Biochemist: The target is a four helix bundle protein from Bacteroidota: MVWQKAIEFTKIILALTNEIKGHYRLLEQLEAAAASVPQNIAEGKGRVSTKEFIHFLYISRGSLYEAITVVLLLHNINLIDDNKLEELEGLGIEITKMLNSLISKERKKLLAD

The starting minibinder is: MKFSSSKSRAAFLFAVSLAYALFAARGGDPTPEELREGAESIDYDPDATQDEIYDKLSPEQKEALDKAEGNSDAAARAVFRFRRSQ

A model of the two together, with the target as the first chain:
């Protein structure tokens, strides 16, 4: 389930940011972006319309991209190692696949109507 | 380190996804540079939401994007490959 993968991603991010000293504005941005991924999936699922659900899935995907961008920046300044980057990017790819598939499924519902 | 607005970044990466979809519809496997060029050539409002951008796409563009996102692994990996190259 994509929500569970998003929670796993967010938990890894929060553990990571807890260990980093400095760059607090950047880390706050990362934490907010990561937490938004599962929050927007859940928010969209609670909506009654397919169009609203897709809207929140796009927001979730955008938040994931933002979080991964900050992860890449932290790696570039040597605050996370190659293994952590690989782990987070792997989860990011998996979540993006699930979000794309879900968006595609929901889009088909709009076209069938 | 400086970031463009979150909204403008999301819109651009949506345009990258659309560029990938259009290449994939022609049987192509675009390089990151080809994706960047394609995304920059798409006429979209950088302040629009992704669903607003989608709604204004042509039927051909919508079909390509829907098909590419339905093949979700290839589409996801293309966007991550692009982002690594930037």

Structural biologist: Every structure and outcome here is a computed prediction, not a measurement.

Biochemist: Binder Y54 rests against target R107. Can you tell me whether Y54Q damages the interface?

Structural biologist: Yes, predicted binding suffers greatly, and the mutant has no reliable docked position. Glutamine probably cannot replace the ring's broad contact with arginine.

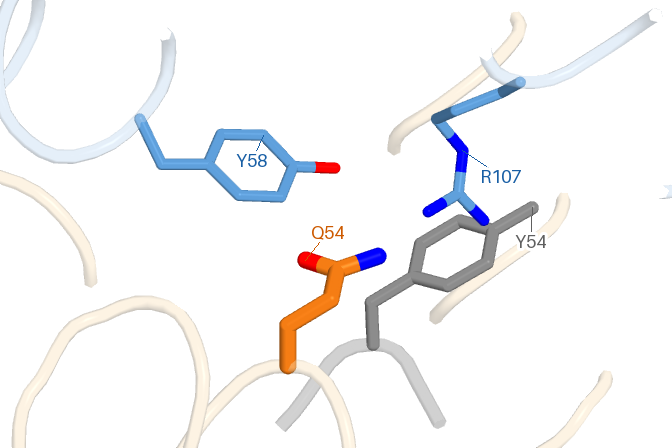
Y54Q is shown near target Y58 and R107, with the old side chain gray, the new one orange and target residues blue. In every panel, a dashed line is a polar contact in that particular model; the description keeps to bonds found in a majority of the models.

Biochemist: Binder E69 forms a salt bridge with target R61 and touches N100. Is binding diminished in the E69F mutant?

Structural biologist: Yes, it is predicted to fall sharply. No convincing complex emerges, perhaps because a bulky ring replaces the arginine's charge partner.

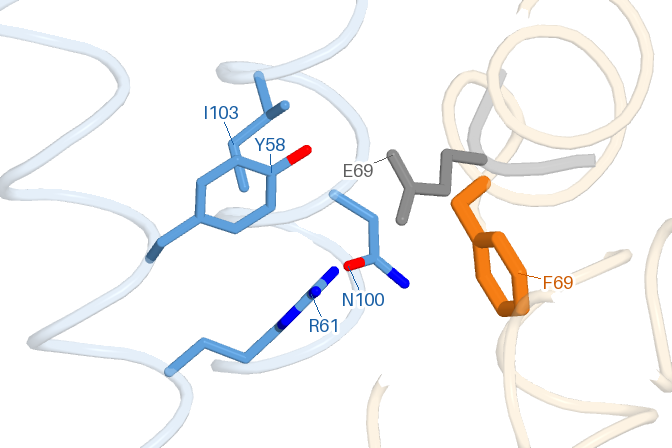
E69F is overlaid on the earlier pose, beside target Y58, R61, N100 and I103.

Biochemist: Binder A75, in helix 5, only grazes target N100. Does A75L hurt or help?

Structural biologist: It helps predicted binding greatly and joins the baseline. Leucine packs against N100, which also gains a hydrogen bond from the backbone of binder S72. The larger side chain seems to fill spare room.

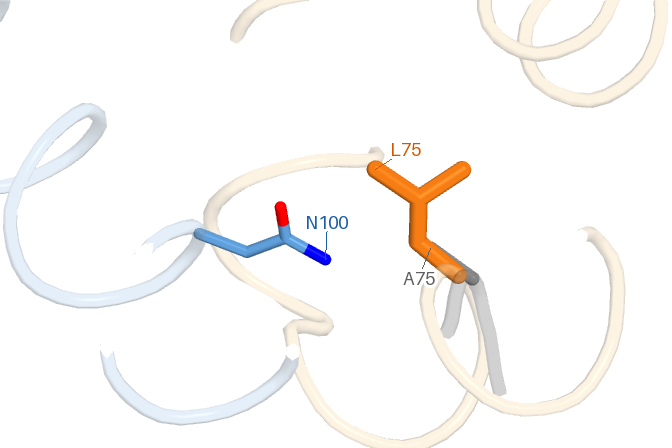
A75L is shown with target N100.

Biochemist: Binder R9 skims target Q29 and E66, while binder Q50 lies against target Y58 and hydrogen-bonds to its backbone. Imagine the baseline with R9N and Q50F. How would affinity compare?

Structural biologist: Predicted affinity is lower. Asparagine only brushes target Y65 and E66, phenylalanine keeps the packing without the hydrogen bond, and binder D51 loses its packing on target H55 and Y58. Those losses may explain it.

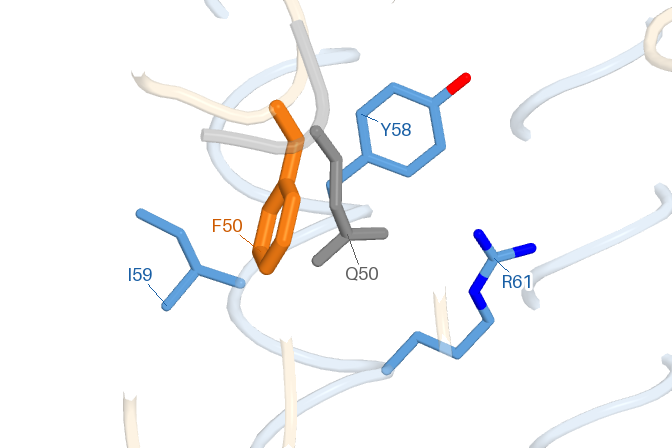
Q50F is shown with target Y58, I59 and R61.

Biochemist: Binder D66 lightly contacts target S104, R107 and L111, and binder R77 leans on target I93. Do D66E and R77Y damage the interface?

Structural biologist: Yes, modelled binding suffers badly. Yet glutamate packs against target R107, and tyrosine keeps I93 while adding packing and a hydrogen bond with target K97. The contacts don't explain the drop.

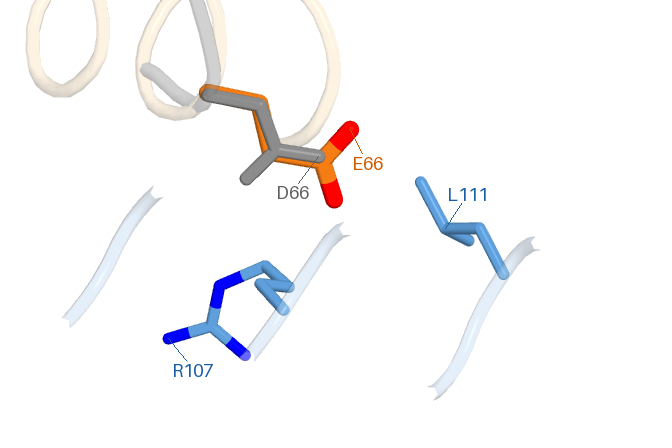
D66E is shown with target R107 and L111.

Biochemist: Binder F14 meets target Y58, and binder F80 nestles among target Y65, I68, G92, I93 and T96. Is binding diminished with F14E and F80L?

Structural biologist: Yes, severely, in the prediction. Glutamate pairs with target R61 and touches Y65, but leucine retains only target Y65 and I93. Losing aromatic surface at either position could be responsible.

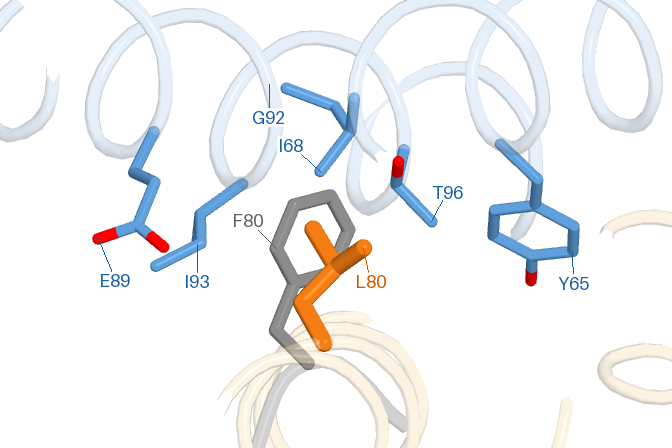
F80L is shown with target Y65, I68, G92, I93 and T96.

Biochemist: Binder R36 has no stable target contact. Binder R83 packs against target Y65 and I68, hydrogen-bonding to T69 and the Y65 backbone. Say whether R36L with R83M hurts or helps.

Structural biologist: The pair helps predicted binding, and both enter the baseline. Leucine makes no lasting contact, while methionine keeps the packing without the hydrogen bonds. This largely nonpolar patch may prefer an uncharged partner, though either mutation could contribute.

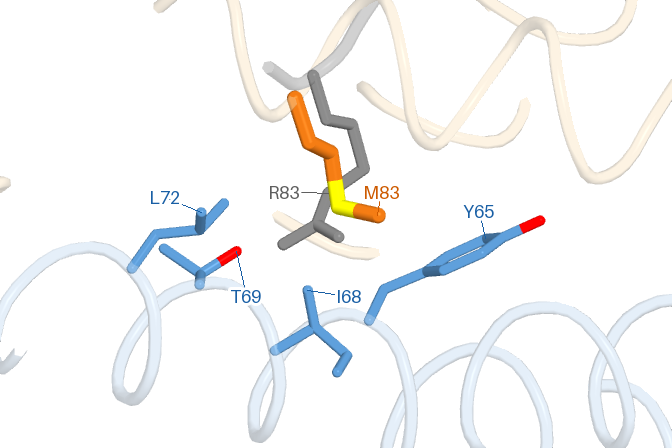
R83M is shown with target Y65, I68, T69 and L72.

Biochemist: Binder D55 forms a salt bridge with target K51. Suppose the baseline changes only by D55E. How would affinity compare?

Structural biologist: Predicted affinity is comparable, so the baseline stays. Glutamate scarcely contacts the lysine, suggesting that this bridge contributes little.

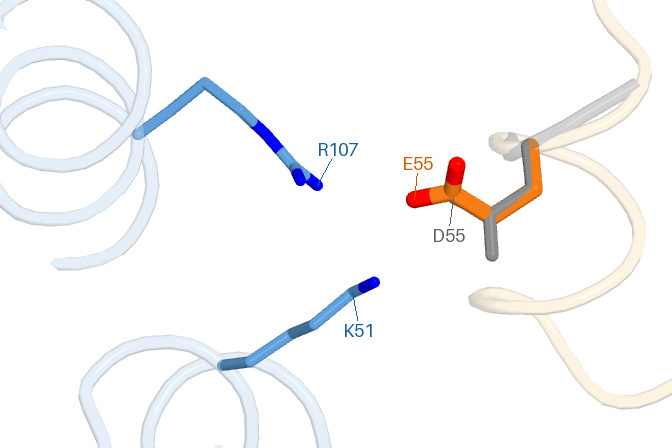
D55E is shown with target K51 and R107.

Biochemist: Binder L13 sits against target Y65, and binder D66 grazes target S104, R107 and L111. Would L13E with D66E damage the interface?

Structural biologist: Yes, binding is expected to suffer. The glutamates pack against target Y65 and R107 respectively, but binder D51 loses its packing on target Y58, and binder S72 its hydrogen bond to target S101. Charge beside the Y65 ring may also be unfavorable.

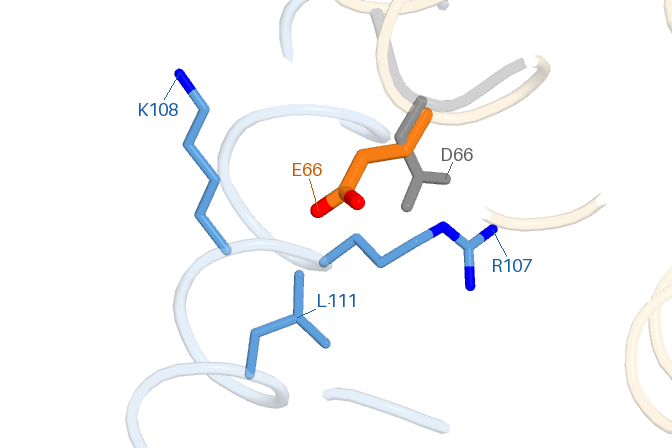
D66E is shown with target R107, K108 and L111.

Biochemist: Binder D73 touches target K97, and binder A76 fits against target T96 and K97. Is binding diminished with D73W and A76Y?

Structural biologist: Yes, predicted binding drops steeply, and the binder cannot be placed reliably. Two large rings probably crowd this closely fitting stretch of helix 5.

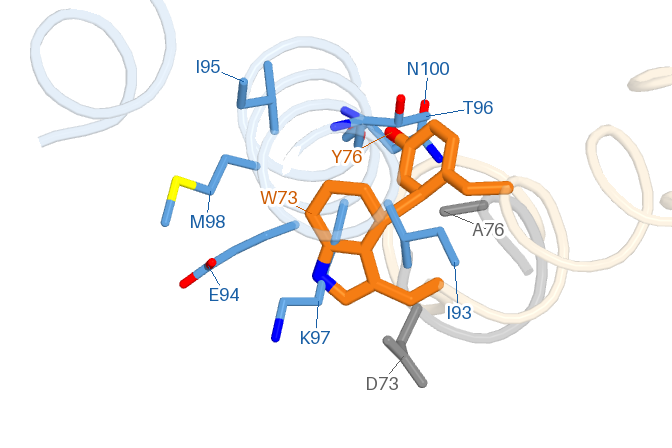
D73W and A76Y are overlaid on the earlier pose, near target I93, T96, K97 and N100.

Biochemist: Binder P59, in helix 4, makes no persistent target contact. Does P59D hurt or help?

Structural biologist: Neither, by prediction, so proline stays. Aspartate also finds no steady partner, which probably explains the tolerance.

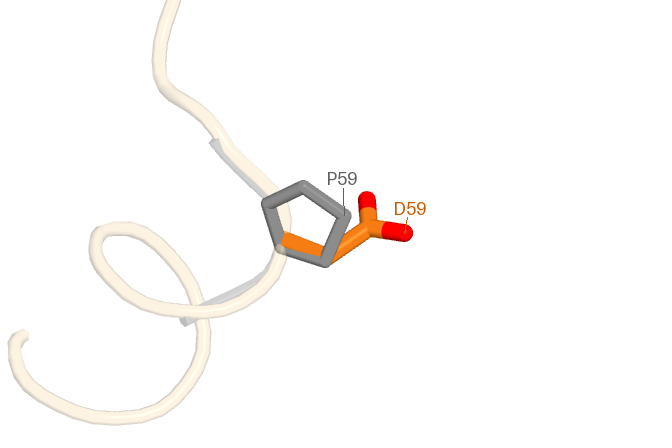
P59D is shown with no target residue near enough to draw.

Biochemist: Binder D51 hydrogen-bonds to target H55 and packs against it and Y58. Binder F80 occupies the target patch around I68 and I93. With D51S and F80W, how would affinity compare?

Structural biologist: Modelled affinity is roughly unchanged, and neither is kept. Serine retains only the hydrogen bond. Tryptophan loses target Y65 but reaches L64 and E89 and hydrogen-bonds to T96. Both may be tolerated, or their effects may cancel.

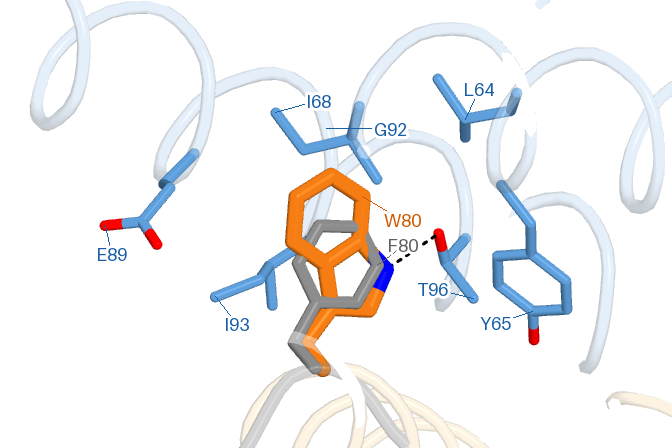
F80W is shown with target L64, Y65, I68, E89, I93 and T96.

Biochemist: Binder G70 just brushes target S104, and binder F80 covers that same patch. Do G70F and F80M damage the interface?

Structural biologist: Yes, predicted binding suffers heavily, with no dependable bound arrangement. A ring may not fit where glycine sits, or methionine may cover the patch poorly.

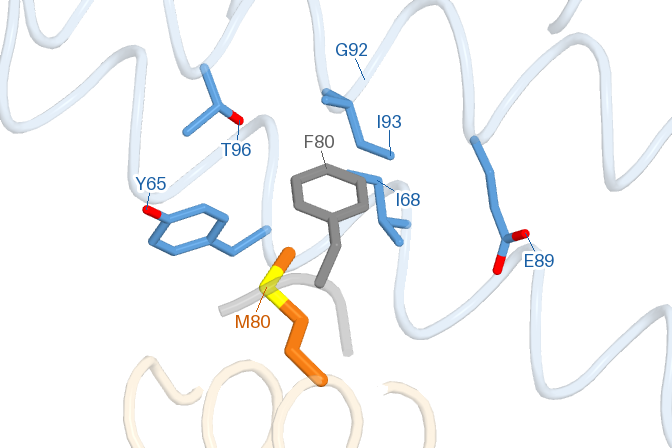
F80M is shown with target Y65, I68, G92, I93 and T96.

Biochemist: Binder D51 engages target H55 and Y58, while binder D66 skims target S104, R107 and L111. Is binding diminished with D51H and D66E?

Structural biologist: Yes, it is predicted to weaken. Histidine packs against target K51 and H55, and glutamate against target R107. The H55 hydrogen bond, the Y58 packing and binder D55's salt bridge disappear, perhaps outweighing a new bridge from binder E69 to R107.

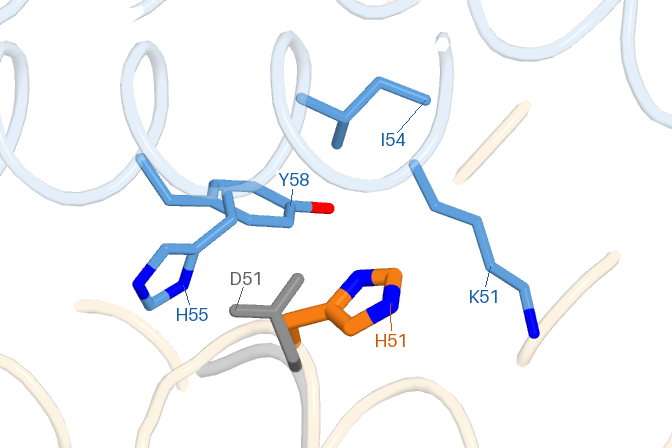
D51H is shown with target K51, I54, H55 and Y58.

Biochemist: Binder R77 rests on target I93, and binder V79 on target Y65. Say whether R77M with V79S hurts or helps.

Structural biologist: Neither, as modelled, so the baseline stands. Both keep their partners, and serine adds a hydrogen bond to Y65. The preserved packing may be enough.

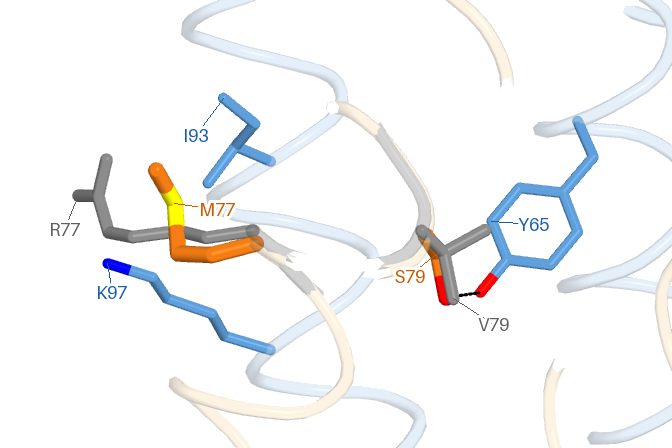
R77M and V79S are shown with target Y65, I93 and K97.

Biochemist: Binder R77 and F80 both touch target I93, with F80 also covering Y65, I68, G92 and T96. Imagine R77H with F80Y. How would affinity compare?

Structural biologist: Expected affinity is similar, and neither is adopted. Both keep their packing, and tyrosine hydrogen-bonds to target T96 and the G92 backbone. Binder L75 loses its packing on target N100, possibly offsetting those gains.

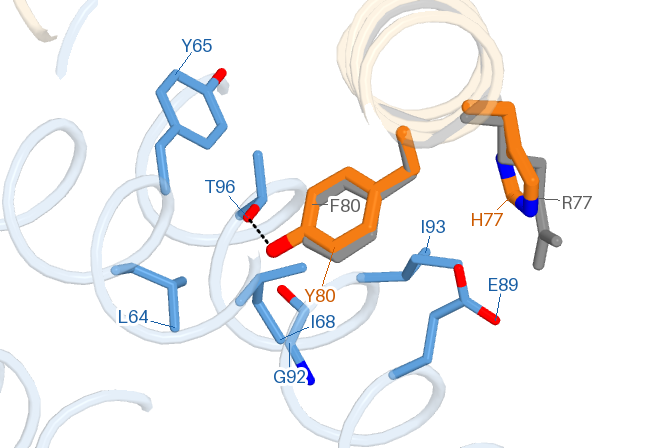
R77H and F80Y are shown with target Y65, I68, G92, I93 and T96.

Biochemist: Binder D55 pairs with target K51, and binder D66 lightly touches target S104, R107 and L111. Would D55S with D66E damage the interface?

Structural biologist: Yes, computed binding suffers. Serine loses the salt bridge, glutamate packs against R107, and binder S72 loses its hydrogen bond to target S101. Since D55E gives up that bridge harmlessly, D66E is the likelier cause.

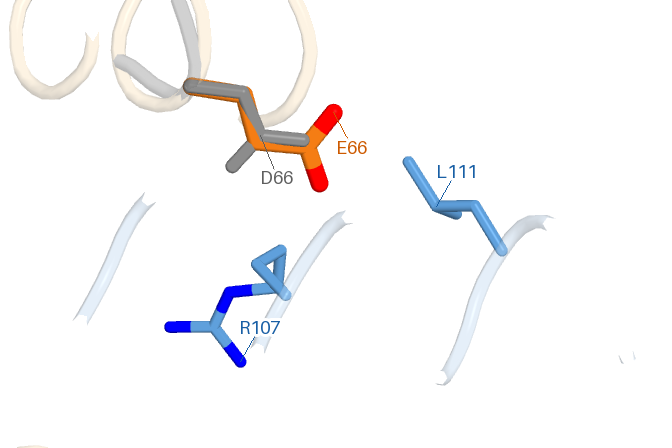
D66E is shown beside target R107 and L111.

Biochemist: Binder Y54 lies against target R107, and binder R84 packs and forms a salt bridge with target E89. Is binding diminished with Y54F and R84Q?

Structural biologist: Yes, the prediction is weaker binding. Both keep their packing, but glutamine offers E89 a hydrogen bond in place of the charge pair. Losing that charge or the tyrosine hydroxyl may matter, despite new bridges from binder D66 and E69 to R107.

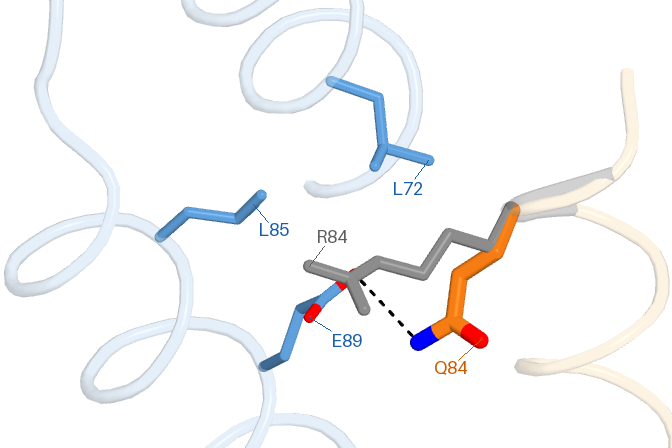
R84Q is shown with target L72, L85 and E89.

Biochemist: Which design comes out best overall?

Structural biologist: The one carrying R36L, A75L and R83M, confidently modelled and predicted to bind far better than the start: MKFSSSKSRAAFLFAVSLAYALFAARGGDPTPEELLEGAESIDYDPDATQDEIYDKLSPEQKEALDKAEGNSDALARAVFRFMRSQ

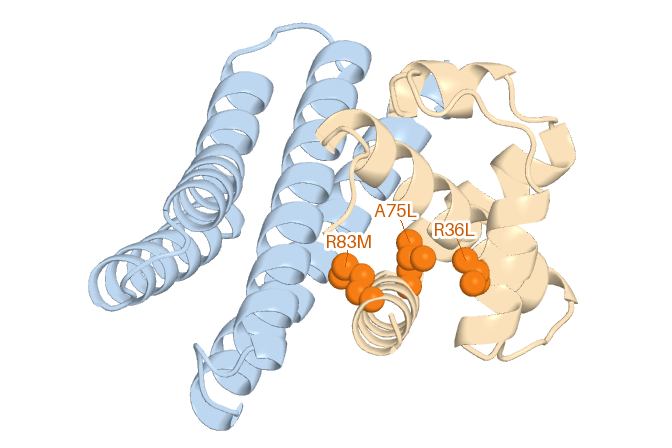
The final complex shows the target in pale blue and the binder in pale orange, with mutated side chains as orange spheres.

Biochemist: What does this target want from a binder?

Structural biologist: The predictions favor close, mostly nonpolar packing along binder helix 5. Leucine at 75, against target N100, is the clearest gain. They also favor an aromatic ring at 80 over target I68, G92, I93 and T96, probably a small residue at 76, and possibly methionine at 83.

Around that core, they favor binder Y54 against target R107 and binder E69 paired with target R61. Paired mutations give weaker support for hydrogen bonding from binder 50 and 51, nonpolar side chains at 13 and 14, and a positive charge at 84 facing target E89. Binder 55, 59, 77 and 79 appear more forgiving.

They argue against Y54Q, E69F and large rings at binder 73 and 76 together. Every mutant with D66E or a nonaromatic residue at 80 also fares worse, though neither change appears alone.